# Mutating a minibinder against flavodoxin

A phenylalanine near the C-terminus of flavodoxin from Pseudomonadota, a small electron-transfer protein, marks one end of the site studied here. Its ring projects from a helix that also presents leucine, alanine, histidine and arginine, with loops running alongside. The binder is a helical miniprotein of 63 residues. Every structure and every effect on binding comes from computational prediction, and nothing is measured.

Target sequence: MKIAIVFGSTTRYTEMVADKIASRPGFENADLIDVEDMNFASLTDYNLLIFGIPTWDYGEPPSSWQDVWDELDQFDFSGQLCAFYGLGDQSGYARWFVDAMGILHDKIAAKGAIVIGEWSTAGYQFDSDKALTKDKKNFVGLAIDDVNQQALTDERIARWCSHLNSLISATNKFERPDGKNKHCRDR

Starting binder: NTEEEIKKLKEELQKIIEKAKDEKQRELARENFYEIINNPDETDEDKIMYARQLLKIFPHLLQ

Modelled complex:
Amino acid sequence: MKIAIVFGSTTRYTEMVADKIASRPGFENADLIDVEDMNFASLTDYNLLIFGIPTWDYGEPPSSWQDVWDELDQFDFSGQLCAFYGLGDQSGYARWFVDAMGILHDKIAAKGAIVIGEWSTAGYQFDSDKALTKDKKNFVGLAIDDVNQQALTDERIARWCSHLNSLISATNKFERPDGKNKHCRDR
Amino acid sequence: NTEEEIKKLKEELQKIIEKAKDEKQRELARENFYEIINNPDETDEDKIMYARQLLKIFPHLLQ
Repeated sequence: MKIAIVFGSTTRYTEMVADKIASRPGFENADLIDVEDMNFASLTDYNLLIFGIPTWDYGEPPSSWQDVWDELDQFDFSGQLCAFYGLGDQSGYARWFVDAMGILHDKIAAKGAIVIGEWSTAGYQFDSDKALTKDKKNFVGLAIDDVNQQALTDERIARWCSHLNSLISATNKFERPDGKNKHCRDR
Repeated sequence: NTEEEIKKLKEELQKIIEKAKDEKQRELARENFYEIINNPDETDEDKIMYARQLLKIFPHLLQ
């Protein structure tokens, strides 16, 4: 199982979450990729892509992600397992909480990604819906709030990674005719 | 309600595994699905959320 964590940040907080994910069982060999250094052609080599993004400036993606926005529109994520984590401030920016994660999710999902890693909204208080599933019951990815709930971050990451591991382990149990486990689609 | 949602997920599972190439794959899919649904450490809402995600993956594994 080959995993990439692609993060975009002008500060180190989103990268620090990537480091914490990579410390979890099942993620120790993940490639950590700064989005500014990302080679889109290599993304098809991974079984799971994890995308990390903070929300700044009234719900906007940071400039690092905006710089690759057009390339994302050109890339085909069909059959690719993708998961998301987002950083935000649910009290100070309640109307835009993790909105950039929702915006990035929608762009990648529109290109055919199989999205996993939905996360319960229990324990959060906010007033936006851009990072929610269509039925508005769950976040489309892991929501992290180090401003108001920093003490919960490690537990949230551990539990989220445990859930991802369960889904990934299920994929590894299936065989293909040539004996390789593969969930990415050939062209 | 959650009982009705779990019933719908079980029905969807059956439709998906009909496309599996053999009984071994069907049994693996059932085993993974019911491990989630029967997990006593999770709320019903979380069981539904994770089971639905597993059902999104299965069509790509069983073909």

The binder's third helix lies along the target from R159 and H163 to that phenylalanine, F174, and also meets the target's I114–W119 loop. Its second helix reaches the target's A170, K173 and F174. Each design is made from the baseline, the best binder so far, and compared with it. All mutations are in the binder, and the partners named for a binder residue always belong to the target.

## Design 1: D46→W

D46, on the third helix, forms a salt bridge with R159. With tryptophan there, predicted binding is essentially unchanged, and the starting binder remains the baseline. The indole lies against W119, S120, R159 and H163. The binder's E45 gains a hydrogen bond to S120, while its Y50 loses one to H163. The added surface may roughly repay the lost polar contacts.

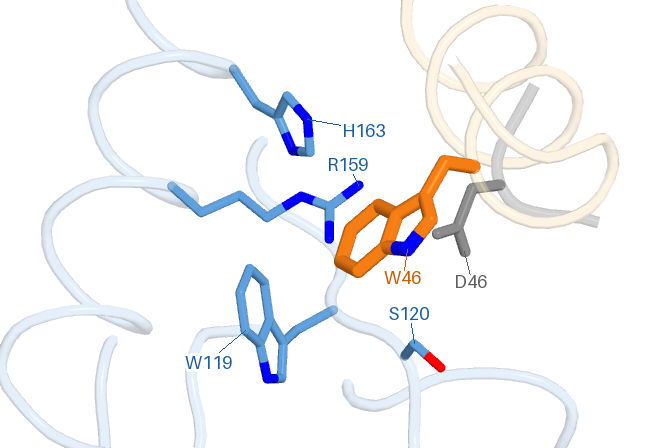
D46→W, with the old side chain in gray, the new one in orange, and target residues W119, S120, R159 and H163 in blue. These views use one predicted model apiece and draw its polar contacts as dashes; the description keeps to bonds found in a majority of the models.

## Design 2: K21→M/Q53→Y

K21, in a loop, only grazes R176. Q53, midway along the third helix, hydrogen-bonds to the backbone of G117 and E118 and rests against E118 and L167. The pair is predicted to diminish binding sharply. No reliable bound arrangement emerges, so the new contacts are unknown. A tyrosine ring may not fit where the glutamine meets the loop, though the two mutations are not separated.

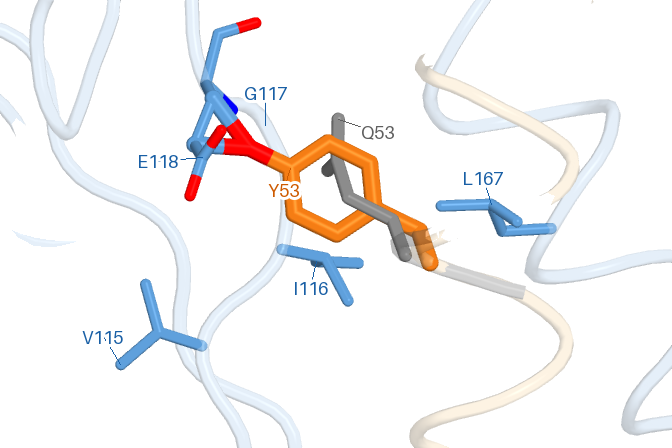
Q53→Y beside the target's V115–E118 and L167.

## Design 3: Q53→R/L62→Y

Q53 again gives up its backbone-binding amide, and L62, which touches F174 from the binder's tail, becomes tyrosine. Predicted affinity is far lower, and the binder cannot be placed with confidence. This design and the previous one both enlarge residue 53, which suggests limited room there without clearing L62→Y.

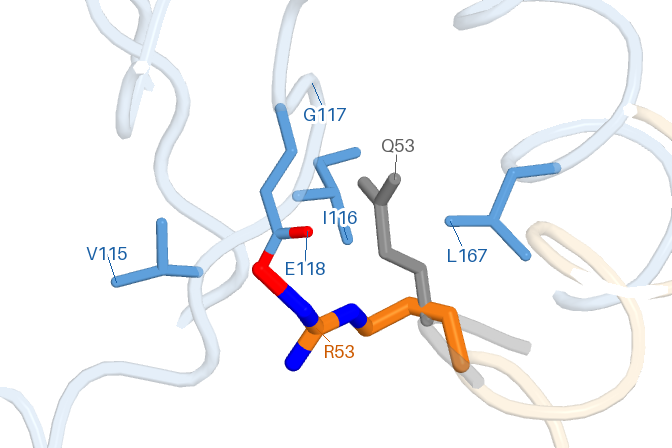
Q53→R with target residues V115–E118 and L167.

## Design 4: L28→K/F58→H

L28, on the second helix, lies against K173 and F174, and F58 meets F174 from the third. The change is expected to hurt. K28 merely brushes K173, and H58 keeps no lasting contact with the target. Two hydrophobic neighbors of the F174 ring have become polar, which probably leaves it less well covered.

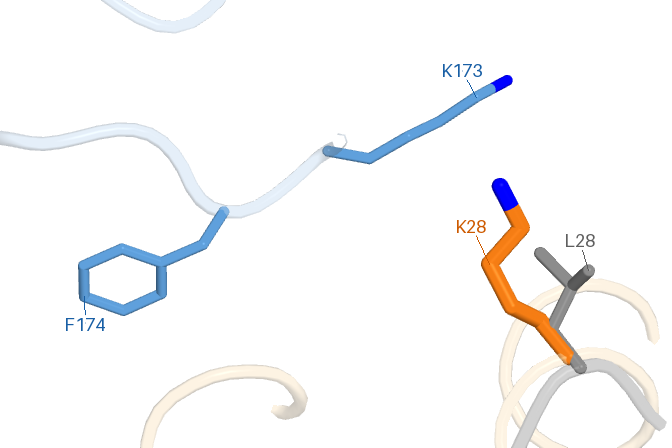
L28→K next to the target's K173 and F174.

## Design 5: K21→E

This mutation reverses the charge of the loop lysine that grazes R176. Predicted binding is about the same, and the baseline stays. E21 finds no stable partner despite the nearby arginine, so the position seems too peripheral for its charge to matter.

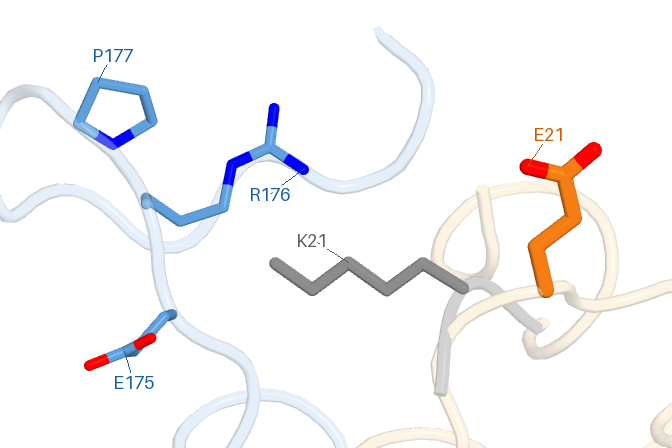
K21→E with the target's E175, R176 and P177.

## Design 6: Y50→V

Y50, on the third helix, leans on H163 and hydrogen-bonds to it. Valine is predicted to boost binding greatly, and this design becomes the baseline.

V50 touches both H163 and L167, and its neighbors adjust. The binder's D46 gains a hydrogen bond to H163, its M49 reaches the same histidine, and its Q53 settles against G117. In exchange, the binder's E5 loses a salt bridge with K137, M49 leaves W119, and K56 loses a hydrogen bond to the V115 backbone. A compact nonpolar side chain probably lets the helix seat better against H163 and L167 than tyrosine allows.

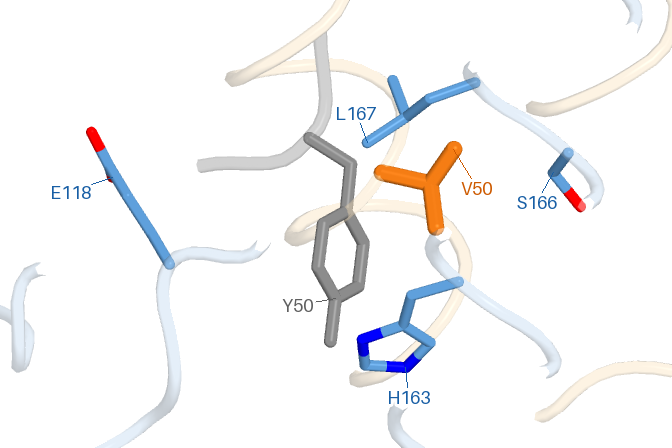
Y50→V among target residues E118, H163, S166 and L167.

## Design 7: L28→K/I57→T

L28 contacts K173 and F174, while I57, on the third helix, sits among I116, L167 and T171. Against the new baseline, predicted binding is greatly reduced. K28 still touches F174 and hydrogen-bonds to the K173 backbone, but T57 reaches only I114. Leaving the largely nonpolar patch between the target's loop and helix is a plausible cost, and the lysine may add to it.

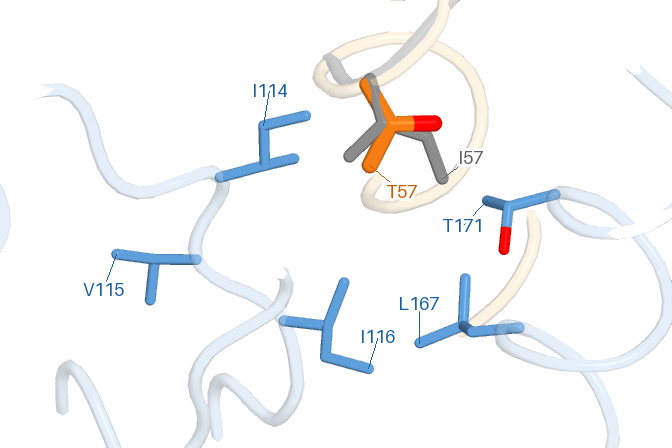
I57→T with the target's I114–I116, L167 and T171.

## Design 8: V50→N/I57→Y

Both original residues touch L167, with V50 also meeting H163 and I57 also meeting I116 and T171. Replacing them is expected to hurt badly. N50 retains only H163, and Y57 reaches L81 and hydrogen-bonds to T171. The binder's E42 picks up polar contacts with R159 and H163 as D46 loses its hydrogen bond to H163. Neither new side chain covers L167, and the added polar contacts apparently cannot compensate.

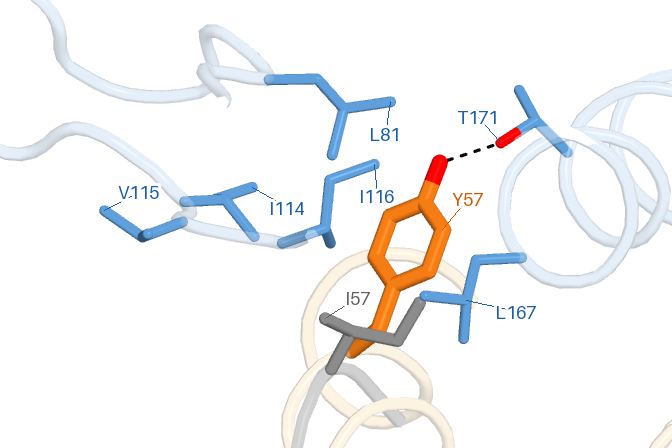
I57→Y with target residues L81, I114–I116, L167 and T171.

## Design 9: Q53→N

Q53 hydrogen-bonds to the G117 and E118 backbone and fits against both residues and L167. With the same amide on a chain one carbon shorter, predicted affinity is lower. N53 keeps the hydrogen bonds and the L167 contact but loses the close fit against G117 and E118. Glutamine's length therefore seems to matter as well as its amide.

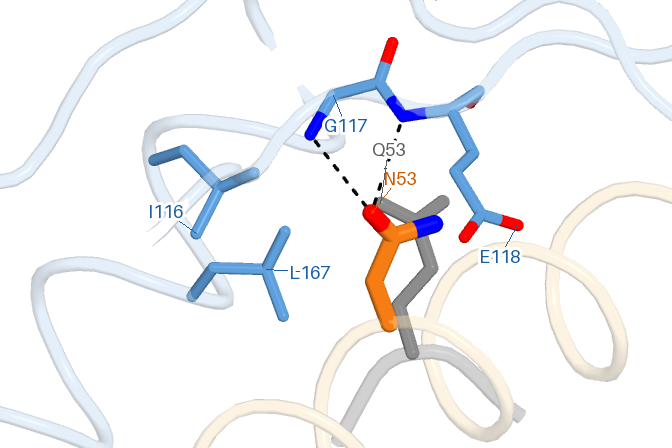
Q53→N beside the target's I116, G117, E118 and L167.

## Design 10: M49→S/K56→Y

On the third helix, M49 spans E118, S120, N138 and H163, and K56 forms a salt bridge with E118. The pair is predicted to diminish binding. S49 hardly reaches E118, and Y56 only skims A113, I114 and V115. The cost could come from losing methionine's broad contact, the charge pair, or both.

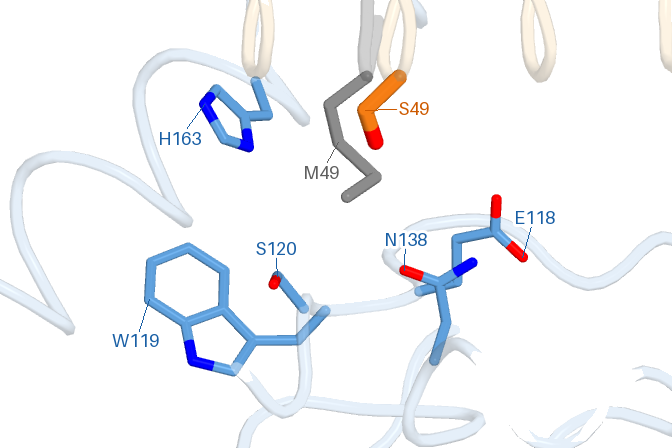
M49→S with target residues E118, W119, S120, N138 and H163.

## Design 11: E35→K/H60→F

E35, on the second helix, forms a salt bridge with K173, and H60, late in the third, touches I114. Predicted binding is effectively unchanged, and neither mutation is kept. F60 holds the I114 contact, while K35 loses the salt bridge and just brushes S169. That bridge may be dispensable, or offset by new contacts such as the binder's L54 against A170.

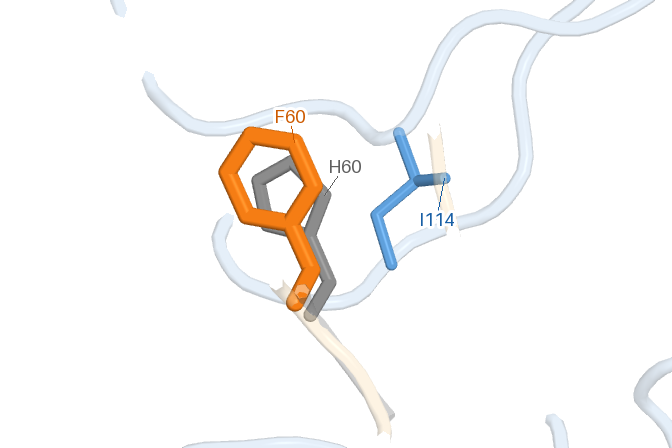
H60→F next to the target's I114.

## Design 12: N32→T/R52→N

N32, on the second helix, touches A170 and hydrogen-bonds to K173. R52, on the third, makes only glancing contact with N138 in this baseline. Predicted binding is improved, and both mutations join V50 in the new baseline.

T32 keeps A170 without the hydrogen bond, N52 lightly touches E118, and the binder's M49 regains W119. Threonine's methyl group may suit the small nonpolar alanine, but the contacts do not clearly explain the gain, and neither mutation can be credited alone.

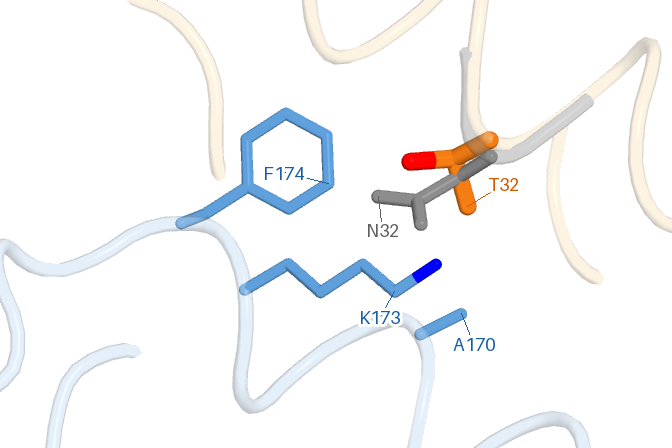
N32→T with the target's A170, K173 and F174.

## Design 13: Q53→N/L61→I

Q53 holds the G117–E118 backbone, and L61, at the end of the third helix, lies against T171 and F174. The combination is expected to hurt. I61 keeps both partners. N53 touches I116 and L167 and hydrogen-bonds to E118 and the G117 backbone, but no longer nestles against those two residues. Given design 9, the shorter amide may be explanation enough.

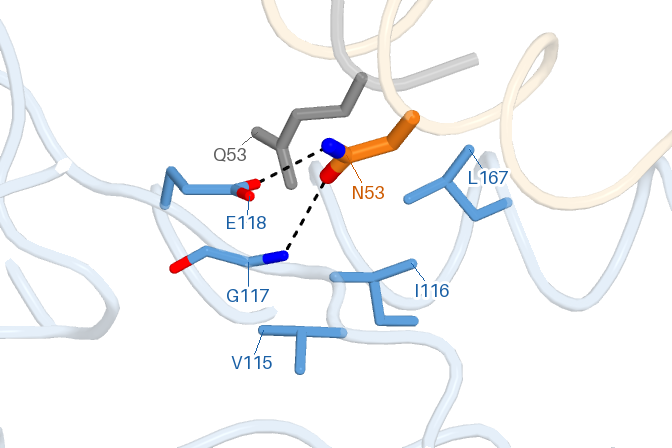
Q53→N in design 13, with target residues V115–E118 and L167.

## Design 14: A29→M/Q53→N

A29, on the second helix, touches F174, and Q53 sits against G117, E118 and L167. With both mutated, predicted affinity is lower. M29 still meets F174, and N53 behaves as in design 13. The binder's L61 loses T171 and its L62 loses F174, so methionine may crowd this end of the interface, although its effect is not isolated.

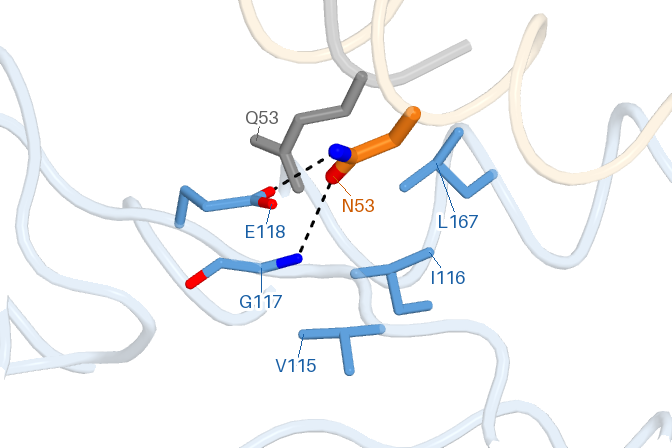
Q53→N in design 14, beside the target's V115–E118 and L167.

## Design 15: E45→D/Q53→N

E45, on the third helix, forms a salt bridge with R159. It and the loop-binding Q53 each lose one carbon, and predicted binding is reduced. D45 has no persistent partner, presumably because it falls short of the arginine, and N53 repeats its contacts from design 13. Whether the lost bridge adds to the cost of asparagine is unclear.

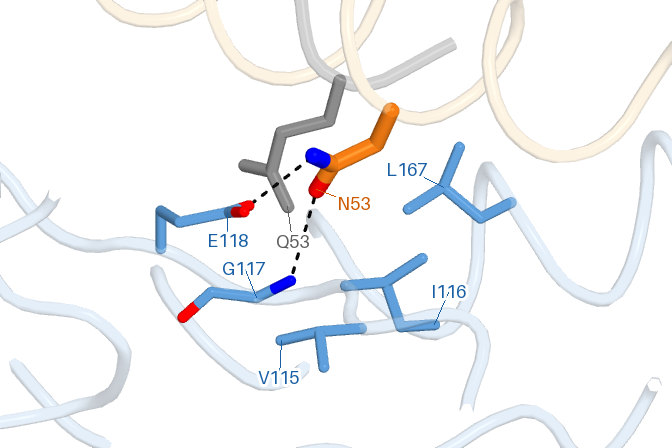
Q53→N in design 15, shown with V115–E118 and L167 of the target.

## Design 16: D46→E

D46 pairs with R159 and both touches and hydrogen-bonds to H163. Lengthening it to glutamate is predicted to diminish binding. E46 makes the same contacts, so they do not explain the result, although the binder's Q53 slips off G117. Bulk alone is a doubtful cause, since tryptophan is tolerated here in the starting binder. Keeping the same polar bonds with a longer chain may instead nudge the helix.

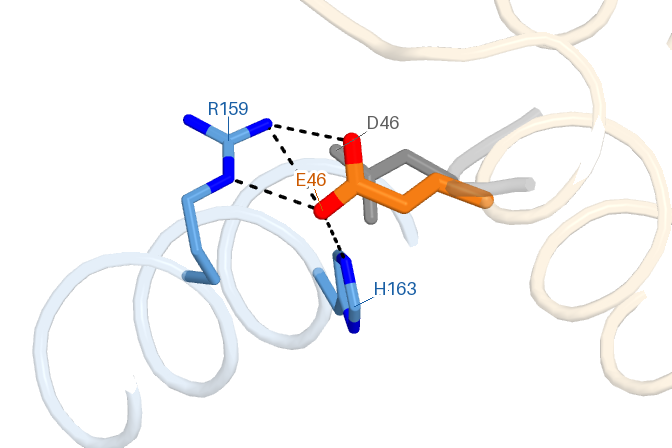
D46→E with the target's R159 and H163.

## Design 17: L28→E

L28 rests against K173 and F174, and this time it changes alone. Glutamate is expected to hurt. E28 keeps F174 but loses K173, forming no salt bridge despite the opposite charges. Leucine probably suits the aromatic ring and the lysine's hydrocarbon stem better than a charged group does, which also fits both designs containing L28→K.

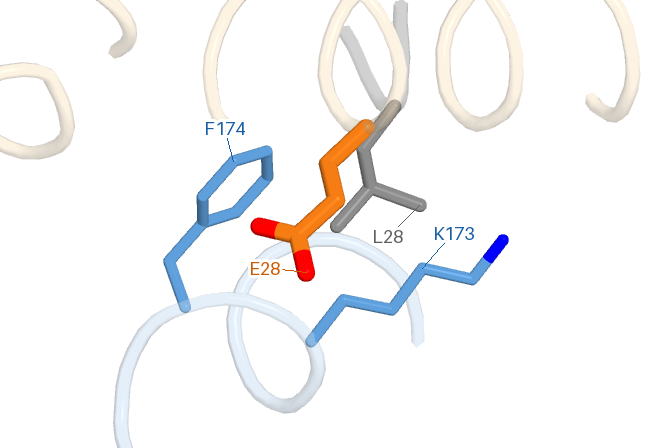
L28→E beside target residues K173 and F174.

## The final binder: N32→T/Y50→V/R52→N

Design 12 is the best overall, with predicted affinity far higher than that of the starting binder.

Final sequence: NTEEEIKKLKEELQKIIEKAKDEKQRELARETFYEIINNPDETDEDKIMVANQLLKIFPHLLQ

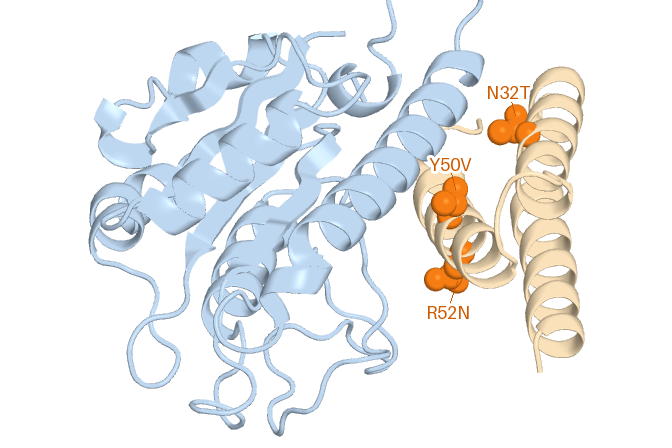
The final complex, with the target in pale blue, the binder in pale orange, and the side chains from N32→T/Y50→V/R52→N as orange spheres.

## What this target wants

The predictions favor a binder whose third helix sits snugly against the target's H163, L167 and neighboring loop. At binder position 50, compact nonpolar valine is much preferred to tyrosine. At 53 they favor glutamine, which both bonds to and fits against the G117–E118 backbone. Every design with asparagine there has lower predicted affinity, and those with tyrosine or arginine, each alongside a second mutation, fare far worse.

Around this center, the predictions favor aspartate over glutamate at binder position 46, facing R159 and H163. Paired mutations support keeping the binder's M49 and I57 for nonpolar contact and its K56 opposite E118, and adopting T32 and N52 together. Around the target's F174, they favor a hydrophobic rim, supplied by the binder's L28, A29, F58, L61 and L62, with the clearest evidence for L28.

The changes to avoid, by these predictions, are a charge at binder position 28, polar replacements at 50, 57 or 58, and a different side-chain length at 53. Placing an opposite charge near a target lysine or arginine brings no predicted gain at 21 or 28, and both improved designs give up a hydrogen bond at a mutated position, suggesting that close fit counts for more here than any one polar contact.